Mutating a minibinder against an HTH LytTR-type domain-containing protein

The target, from Bacillales, possibly one domain of a larger protein: MIRVGLVDDERLDLEKMVAIMKQIEGVEMVFATQSSEEAYREIKKNEIIFIERTGRTTTIVTTGEKYTTYQTLNELEKKLVERDFFRSHRSFIINIHYVKNFSLYTKHSYLVSFYQTKDTAMMSKEKMEEFQAKYF

The starting binder, 82 residues long: QDDDYILFLIHLEDSGKFFFAELDLKKKEVIIRRKKNFVKVKYKSKGNIYKFVFNDKGKKIKVEVDYDKKDNDLDIRIEEEN

Structure prediction before any mutation:
């Protein structure tokens, strides 16, 4: 069970965590529901754009807020049920529906830019070849 | 080498399809890929704006790309027609 923990915004975190959990298999909702209709509408607004691992924490960047977990990208990759998540780099998983463009960052990597966030991810050159072969 | 290309995805709102686009700044061509097929078209440009058109299953797709090389900022506008 994955618990996405952002403890400072109780109601908003609950609704956003449910939306994230819906996109990740094996994550169960452990929060009490307060308003099913309103919570459901808020849940649908929070989609994962990309996921980044930094040190021992993993950041989930969404169309709303950012969330953190101690789960690794390898663990999360196994639990992401939507087919359009791609492991672009050892430290990143991206949602291709939000990808806008790629720009050369080093000789061996690209920055990945997205709709709905200014934050960027990375794609290695090897993963770019795999990405193109898989989806194009 | 790779500074000579703008690499981006074209997302079609009506169908949910997306294409991989490779805009070649030297050859003044765009390669547009989907499902192991590709189309090569020429683009017109003025300043930071690049414009091209391609067909997808009889639908005319107009694409305008506004690329700010200094800020690495890309705006993509798509118009789908029949």
């Amino acid at each position: 069970m994955i618990r996405v923990g952002l403890v400072d915004d109780e109601r908003l975190d609950l609704e956003k965590m449910v939306a994230i959990m819906k996109q990740i298999e094996g994550v169960e909702m452990v929060f009490a529901t307060q308003s099913s209709e309103e919570a459901y509408r808020e849940i649908k607004k929070n989609e994962i754009i990309f996921i980044e691992r930094t040190g021992r924490t993993t950041t989930i960047v969404t169309t709303g807020e950012k969330y953190t977990t101690y789960q690794t990208l390898n663990e999360l990759e196994k639990k992401l049920v939507e087919r359009d998540f791609f492991r672009s780099h050892r430290s990143f998983i991206i949602n291709i529906h939000y990808v806008k463009n790629f720009s050369l960052y080093t000789k061996h990597s690209y920055l990945v830019s997205f709709y709905q966030t200014k934050d960027t991810a990375m794609m290695s050159k090897e993963k770019m070849e795999e990405f193109q072969a898989k989806y194009f | 080498q790779d500074d000579d290309y703008i690499l981006f995805l074209i997302h079609l709102e009506d169908s949910g399809k997306f294409f991989f686009a490779e805009l070649d700044l030297k050859k003044k061509e765009v390669i547009i890929r989907r499902k192991k097929n590709f189309v090569k078209v020429k683009y017109k440009s003025k300043g930071n704006i690049y414009k091209f058109v391609f067909n997808d299953k009889g639908k005319k797709i107009k694409v305008e790309v506004d690329y700010d090389k200094k800020d690495n900022d890309l705006d993509i506008r798509i118009e789908e027609e029949n």

The site lay near the target's C terminus. The binder's first strand ran alongside target Lys100 to Phe102, pairing backbone to backbone, while its second strand faced a largely hydrophobic surface that included target Ile96, Met128, Phe131 and the terminal Phe136. All structures and binding effects here were computed rather than measured, so they may be mistaken. A script chose the mutations, which are all in the binder, and each design was built from the running best and compared with it.

1. The design with p.Leu7Phe ranked worse. In the first strand, binder Leu7 lay against target Phe102 and Tyr110 and shared a backbone hydrogen bond with Phe102. Phenylalanine kept all of this, so the contacts did not explain the decline.

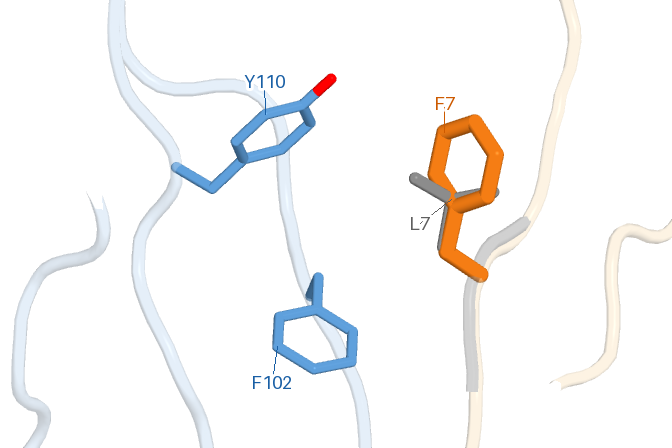
Close-up of p.Leu7Phe beside target Phe102 and Tyr110, with the old side chain gray, the new one orange and target residues blue. The close-ups each come from a single predicted structure, whose polar contacts are dashed; the text follows the consensus of the predictions, so the two can differ.

2. Together, p.Asp2Ile and p.Ile76Val were predicted to impair binding. Binder Asp2, in a loop, had rested on target Leu104, which isoleucine only grazed. In the eighth strand, Val76 kept a faint contact with target Tyr115 but lost one with Lys100, against which binder Leu74 now settled. Neither mutation could be blamed alone.

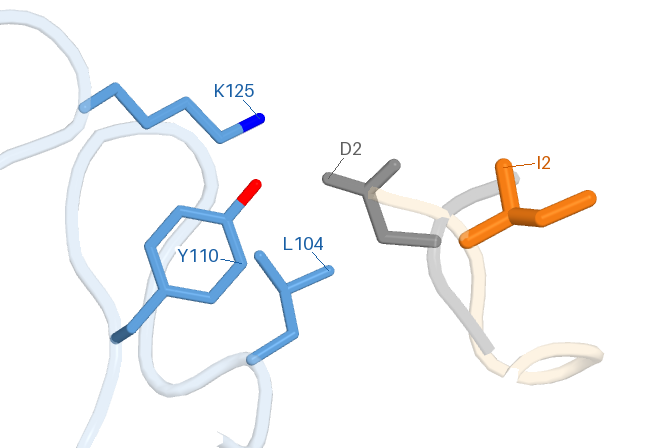
Close-up of p.Asp2Ile with target Leu104, Tyr110 and Lys125.

3. With p.Asp3Glu, predicted affinity held about level. Binder Asp3, also in the loop, had only brushed target Leu104, and the longer glutamate found no lasting partner. That contact apparently mattered little, and the starting design remained the running best.

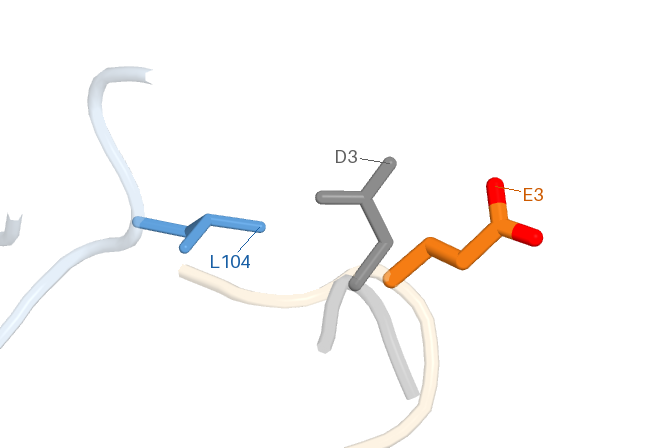
Close-up of p.Asp3Glu near target Leu104.

4. After p.Phe8Ser, the modelled interaction got far weaker. The ring of binder Phe8, in the first strand, had covered target Asn101, whereas serine scarcely reached Asn101 or Lys100. Binder Leu74 gained contact with Lys100, but this evidently did not replace a broad side chain beside the paired strands.

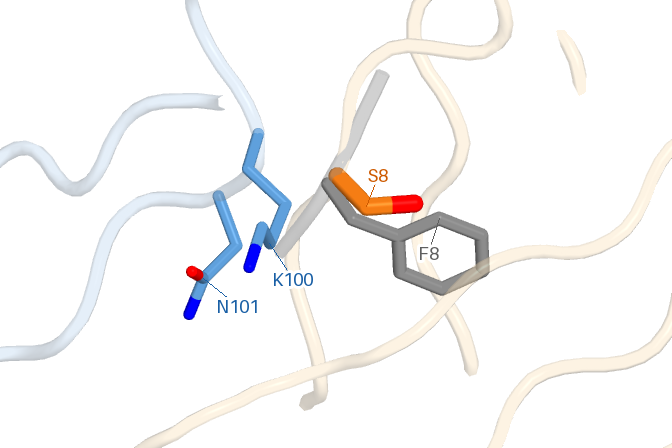
Close-up of p.Phe8Ser with target Lys100 and Asn101.

5. A design combining p.Phe8Asp and p.Phe18Ile ranked far worse. It could not be placed reliably on the target, so there were no new contacts to read. Binder Phe8 had covered target Asn101, and Phe18, in the second strand, had met target Ile96, Tyr135 and Phe136. The serine result made position 8 a suspect, though the mutations were not separated.

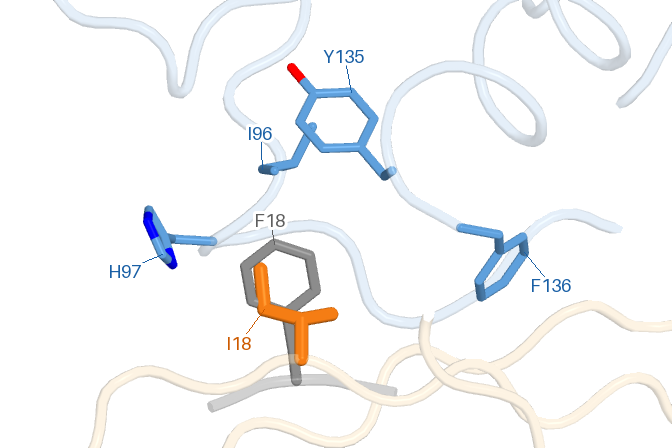
Close-up of p.Phe18Ile with target Ile96, His97, Tyr135 and Phe136.

6. Predicted affinity fell sharply with p.Phe20His. From the second strand, binder Phe20 had nestled among target Phe102, Met128, Phe131, Gln132 and Phe136. The histidine design had no trustworthy binding arrangement. A smaller, polar ring probably suited this greasy pocket poorly, since burying its nitrogens without partners is costly.

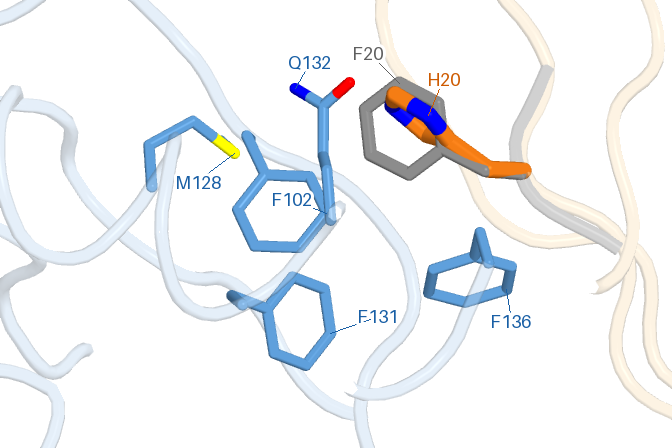
Close-up of p.Phe20His, laid onto the earlier design's pose, with target Phe102, Met128, Phe131, Gln132 and Phe136.

7. The mutation p.Leu9Tyr was predicted to impair binding severely. Binder Leu9, in the first strand, had fitted between target Val99, Phe102 and Phe136 while its backbone bonded to Lys100. With tyrosine, the complex could not be modelled with confidence. A long, hydroxyl-tipped ring may have been too much for that nonpolar space.

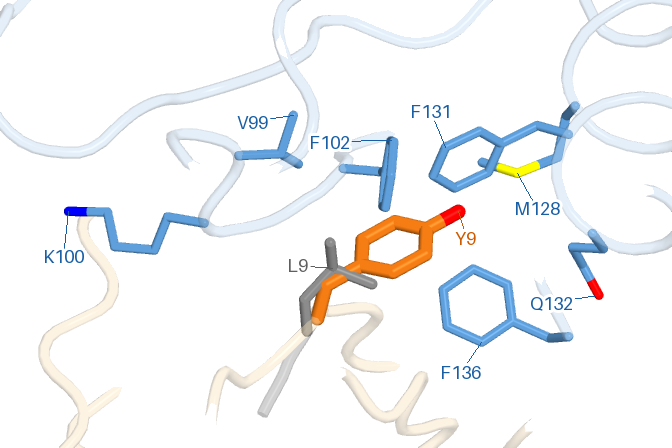
Close-up of p.Leu9Tyr, laid onto the earlier design's pose, with target Val99, Lys100, Phe102, Met128, Phe131, Gln132 and Phe136.

8. The p.Asp2Ala design ranked about the same as the running best. Alanine kept only a trace of the contact between binder Asp2 and target Leu104. Because isoleucine had loosened this contact too, that loosening now seemed an unlikely explanation for design 2.

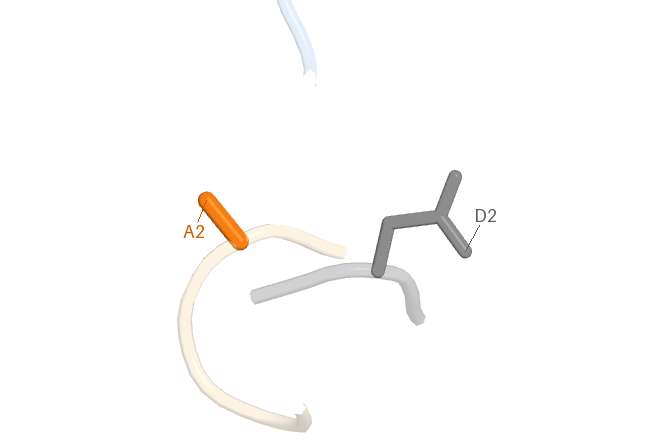
Close-up of p.Asp2Ala, with the old binder laid onto the new pose and no target residue near enough to draw.

9. With p.Phe20Tyr and p.Arg33Leu, the modelled interaction got weaker. Binder Tyr20 retained most of the pocket but lost target Phe131. In the third strand, Arg33 had skimmed target Gln132 and Phe136, and leucine skimmed only Phe136. An added hydroxyl might have disturbed the pocket, but either mutation could have contributed.

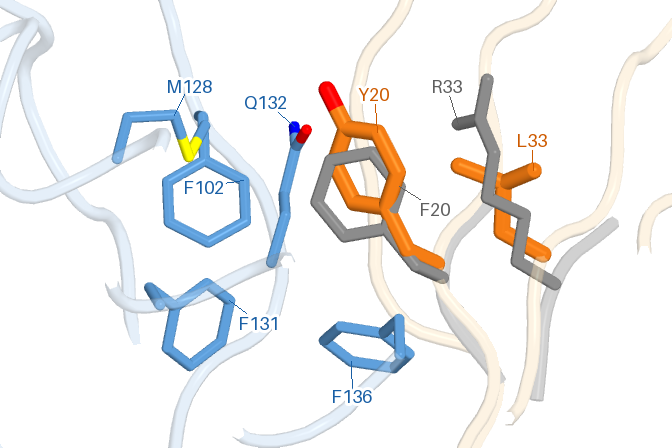
Close-up of p.Phe20Tyr and p.Arg33Leu with target Phe102, Met128, Phe131, Gln132 and Phe136.

10. Predicted affinity rose with p.Lys35Asp. This binder loop position kept its backbone hydrogen bond to target Phe136, and neighbouring Lys36 gained a hydrogen bond to the backbone of target Ala133. Reversing the charge in a lysine-rich loop may have helped it settle against the target's end. This design became the running best.

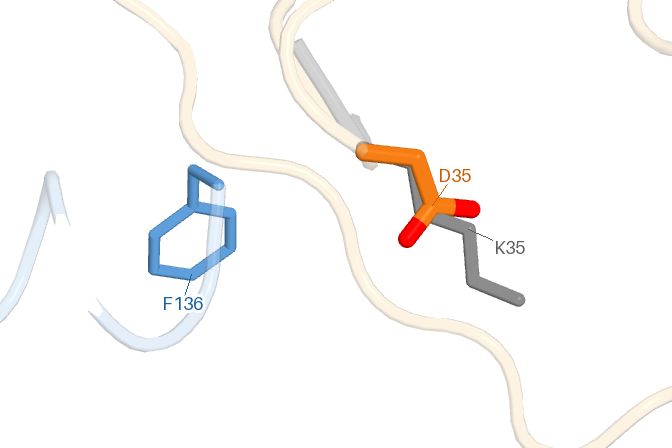
Close-up of p.Lys35Asp beside target Phe136.

11. The design carrying p.His11Phe ranked far worse. Binder His11, in the first strand, had leaned on target His97 and hydrogen-bonded to the backbone of Val99. Phenylalanine, which has no polar ring atoms, held neither contact. Nearby, binder Phe18 traded target Tyr135 for His97, and Leu9 gained Phe131, without making up the loss.

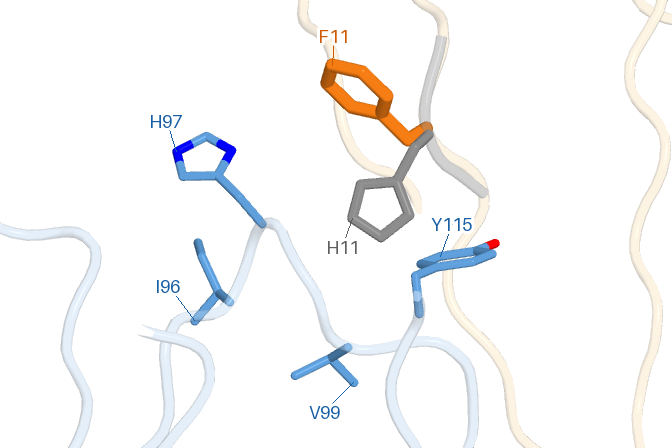
Close-up of p.His11Phe with target Ile96, His97, Val99 and Tyr115.

12. With p.His11Leu, predicted affinity fell steeply. Leucine made only glancing contact with target His97 and no bond to Val99, and binder Phe18 again exchanged Tyr135 for His97. Neither an aromatic nor an aliphatic hydrophobe had replaced histidine, which pointed to its hydrogen bond as the likely missing piece.

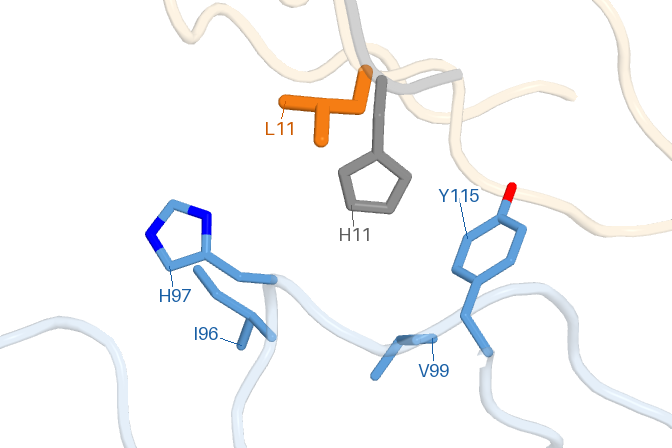
Close-up of p.His11Leu with target Ile96, His97, Val99 and Tyr115.

13. The modelled interaction was essentially unchanged by p.Asp2Met. In the current running best, binder Asp2 touched target Leu104 and also formed a salt bridge with Lys125. Methionine kept the first contact and gave up the second, suggesting that this peripheral charge pair was dispensable. The mutation was not carried forward.

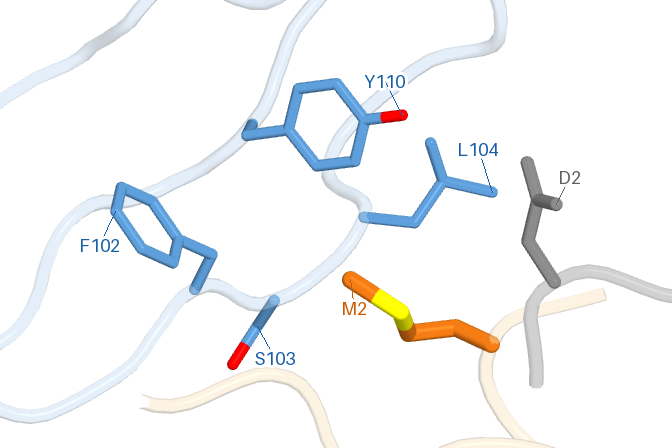
Close-up of p.Asp2Met, with the old binder laid onto the new pose, showing target Phe102, Ser103, Leu104 and Tyr110.

14. Tried now alongside Asp35, p.Leu9Tyr ranked far worse. Once more no dependable complex emerged, where binder Leu9 had sat among target Val99, Phe102 and Phe136. The repeat supported the inference that tyrosine was too bulky or too polar here.

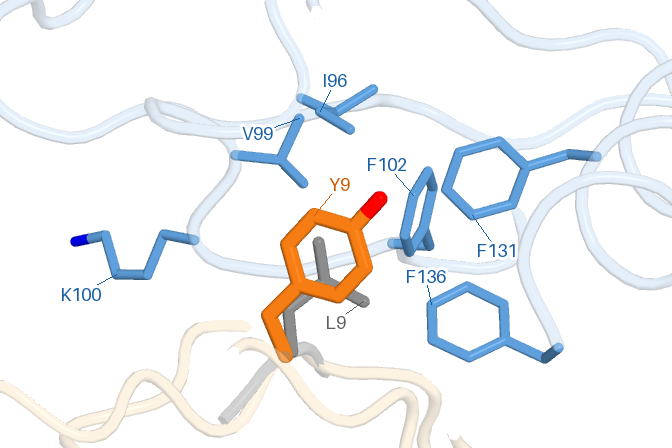
Close-up of p.Leu9Tyr with target Ile96, Val99, Lys100, Phe102, Phe131 and Phe136.

15. Predicted affinity hardly moved with p.Phe19Leu. Both residues only brushed target Phe136, though binder Leu9 picked up contact with target Phe131. Side chains alternate along a strand, so position 19 probably pointed away from the surface that its neighbours engaged. Phe19 stayed.

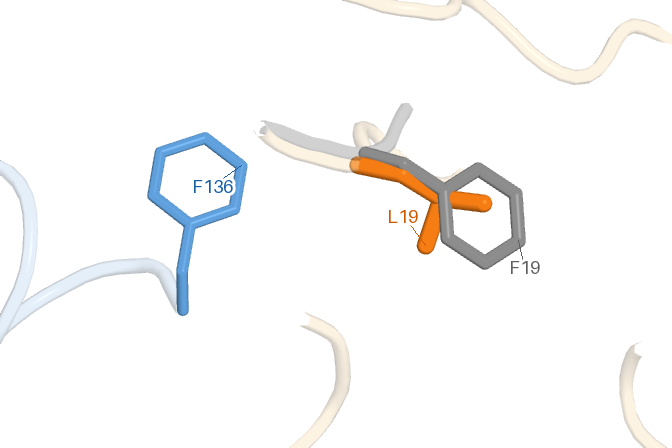
Close-up of p.Phe19Leu near target Phe136.

16. For p.Phe8Ala, the modelled interaction got much weaker. Like serine, alanine came only marginally into contact with target Lys100 and Asn101. Since polar and nonpolar small residues had fared alike, the likely cause was loss of the ring's bulk over Asn101.

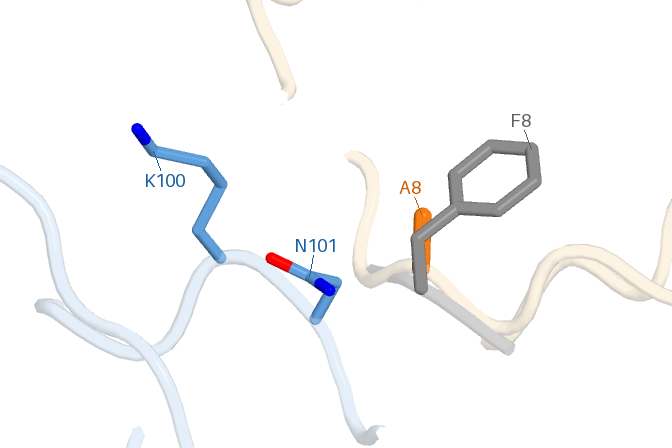
Close-up of p.Phe8Ala with target Lys100 and Asn101.

17. The pair p.Asp2Asn and p.His11Tyr was predicted to impair binding greatly. Binder Asn2 lost the salt bridge to target Lys125 and most of the contact with Leu104, while Tyr11 held on to neither His97 nor Val99. Earlier single mutations made position 11 the likelier cause. Tyrosine can form hydrogen bonds, but its hydroxyl may have been out of position.

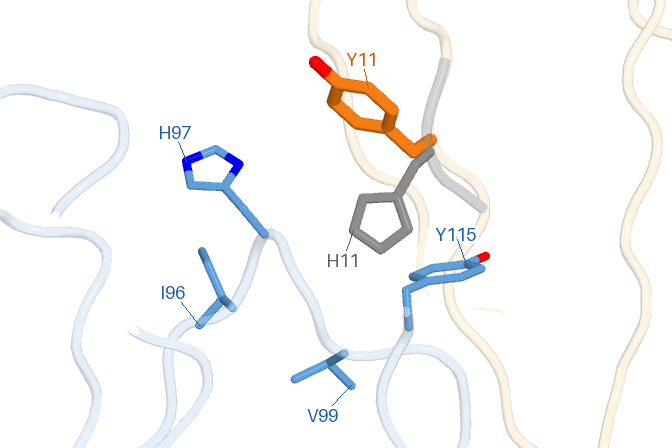
Close-up of p.His11Tyr with target Ile96, His97, Val99 and Tyr115.

18. A design with p.Ile6Leu and p.Phe18Ile ranked better. Binder position 6, in the first strand, had no persistent target contact before or after. Ile18 kept target Ile96 and Phe136 and swapped Tyr135 for His97. A compact, branched side chain may have fitted well there, but Leu6 could have helped indirectly, so the credit stayed with the pair. Both entered the new running best, which cast further suspicion on Asp8 in design 5.

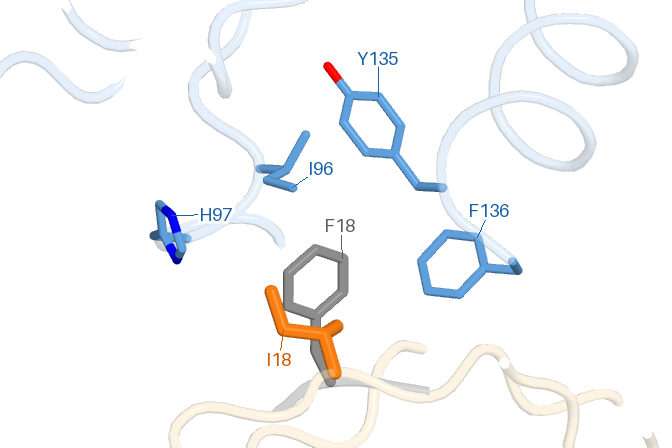
Close-up of p.Phe18Ile with target Ile96, His97, Tyr135 and Phe136.

19. On this background, p.Leu7Phe left predicted affinity about where it was. As in design 1, phenylalanine preserved the backbone bond to target Phe102 and the contacts with Phe102 and Tyr110. The contacts did not reveal why the earlier penalty had gone. Leu7 was retained.

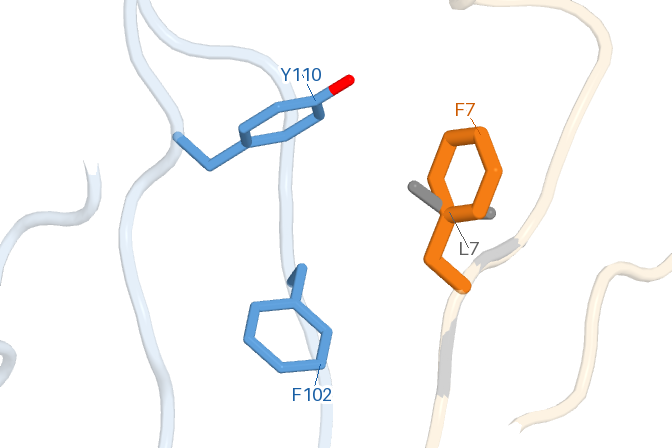
Close-up of p.Leu7Phe with target Phe102 and Tyr110.

The best design overall was design 18, carrying p.Ile6Leu, p.Phe18Ile and p.Lys35Asp. It ranked far better than the start, and its interface was predicted with confidence.

Its sequence: QDDDYLLFLIHLEDSGKIFFAELDLKKKEVIIRRDKNFVKVKYKSKGNIYKFVFNDKGKKIKVEVDYDKKDNDLDIRIEEEN

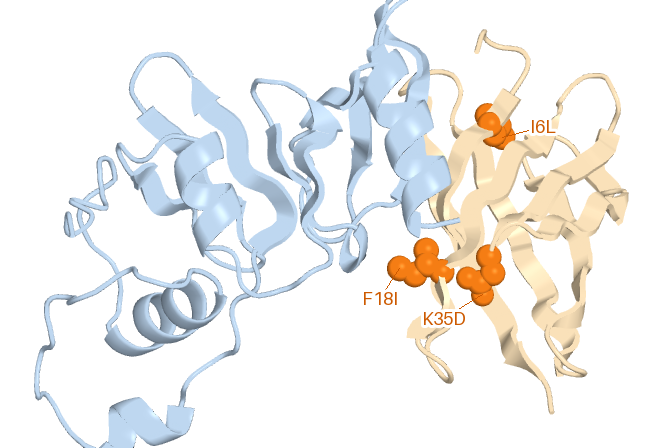
The whole final complex, with the target pale blue, the binder pale orange and the side chains that differ from the start as orange spheres.

For this target, the predictions favored a binder strand paired with target Lys100 to Phe102 and carrying specific side chains: leucine at 7 against Phe102 and Tyr110, a large ring at 8 over Asn101, leucine at 9 among Val99, Phe102 and Phe136, and histidine at 11 bonding to the Val99 backbone. On the second strand, they favored phenylalanine at 20 in the pocket around Met128 and Phe131, and isoleucine at 18 against Ile96, His97 and Phe136, whose gain was seen only together with Leu6.

At the edges, they preferred aspartate to lysine at binder position 35, in a loop that hydrogen-bonded to target Ala133 and Phe136. Binder Asp73 and Leu74 also engaged target Lys100 and Asn101, though neither was mutated. Binder positions 2, 3 and 19 tolerated the single mutations tried, without gain. What the predictions argued against most strongly was a small residue at 8, tyrosine at 9, histidine at 20, and any replacement at 11 that gave up the histidine's hydrogen bond.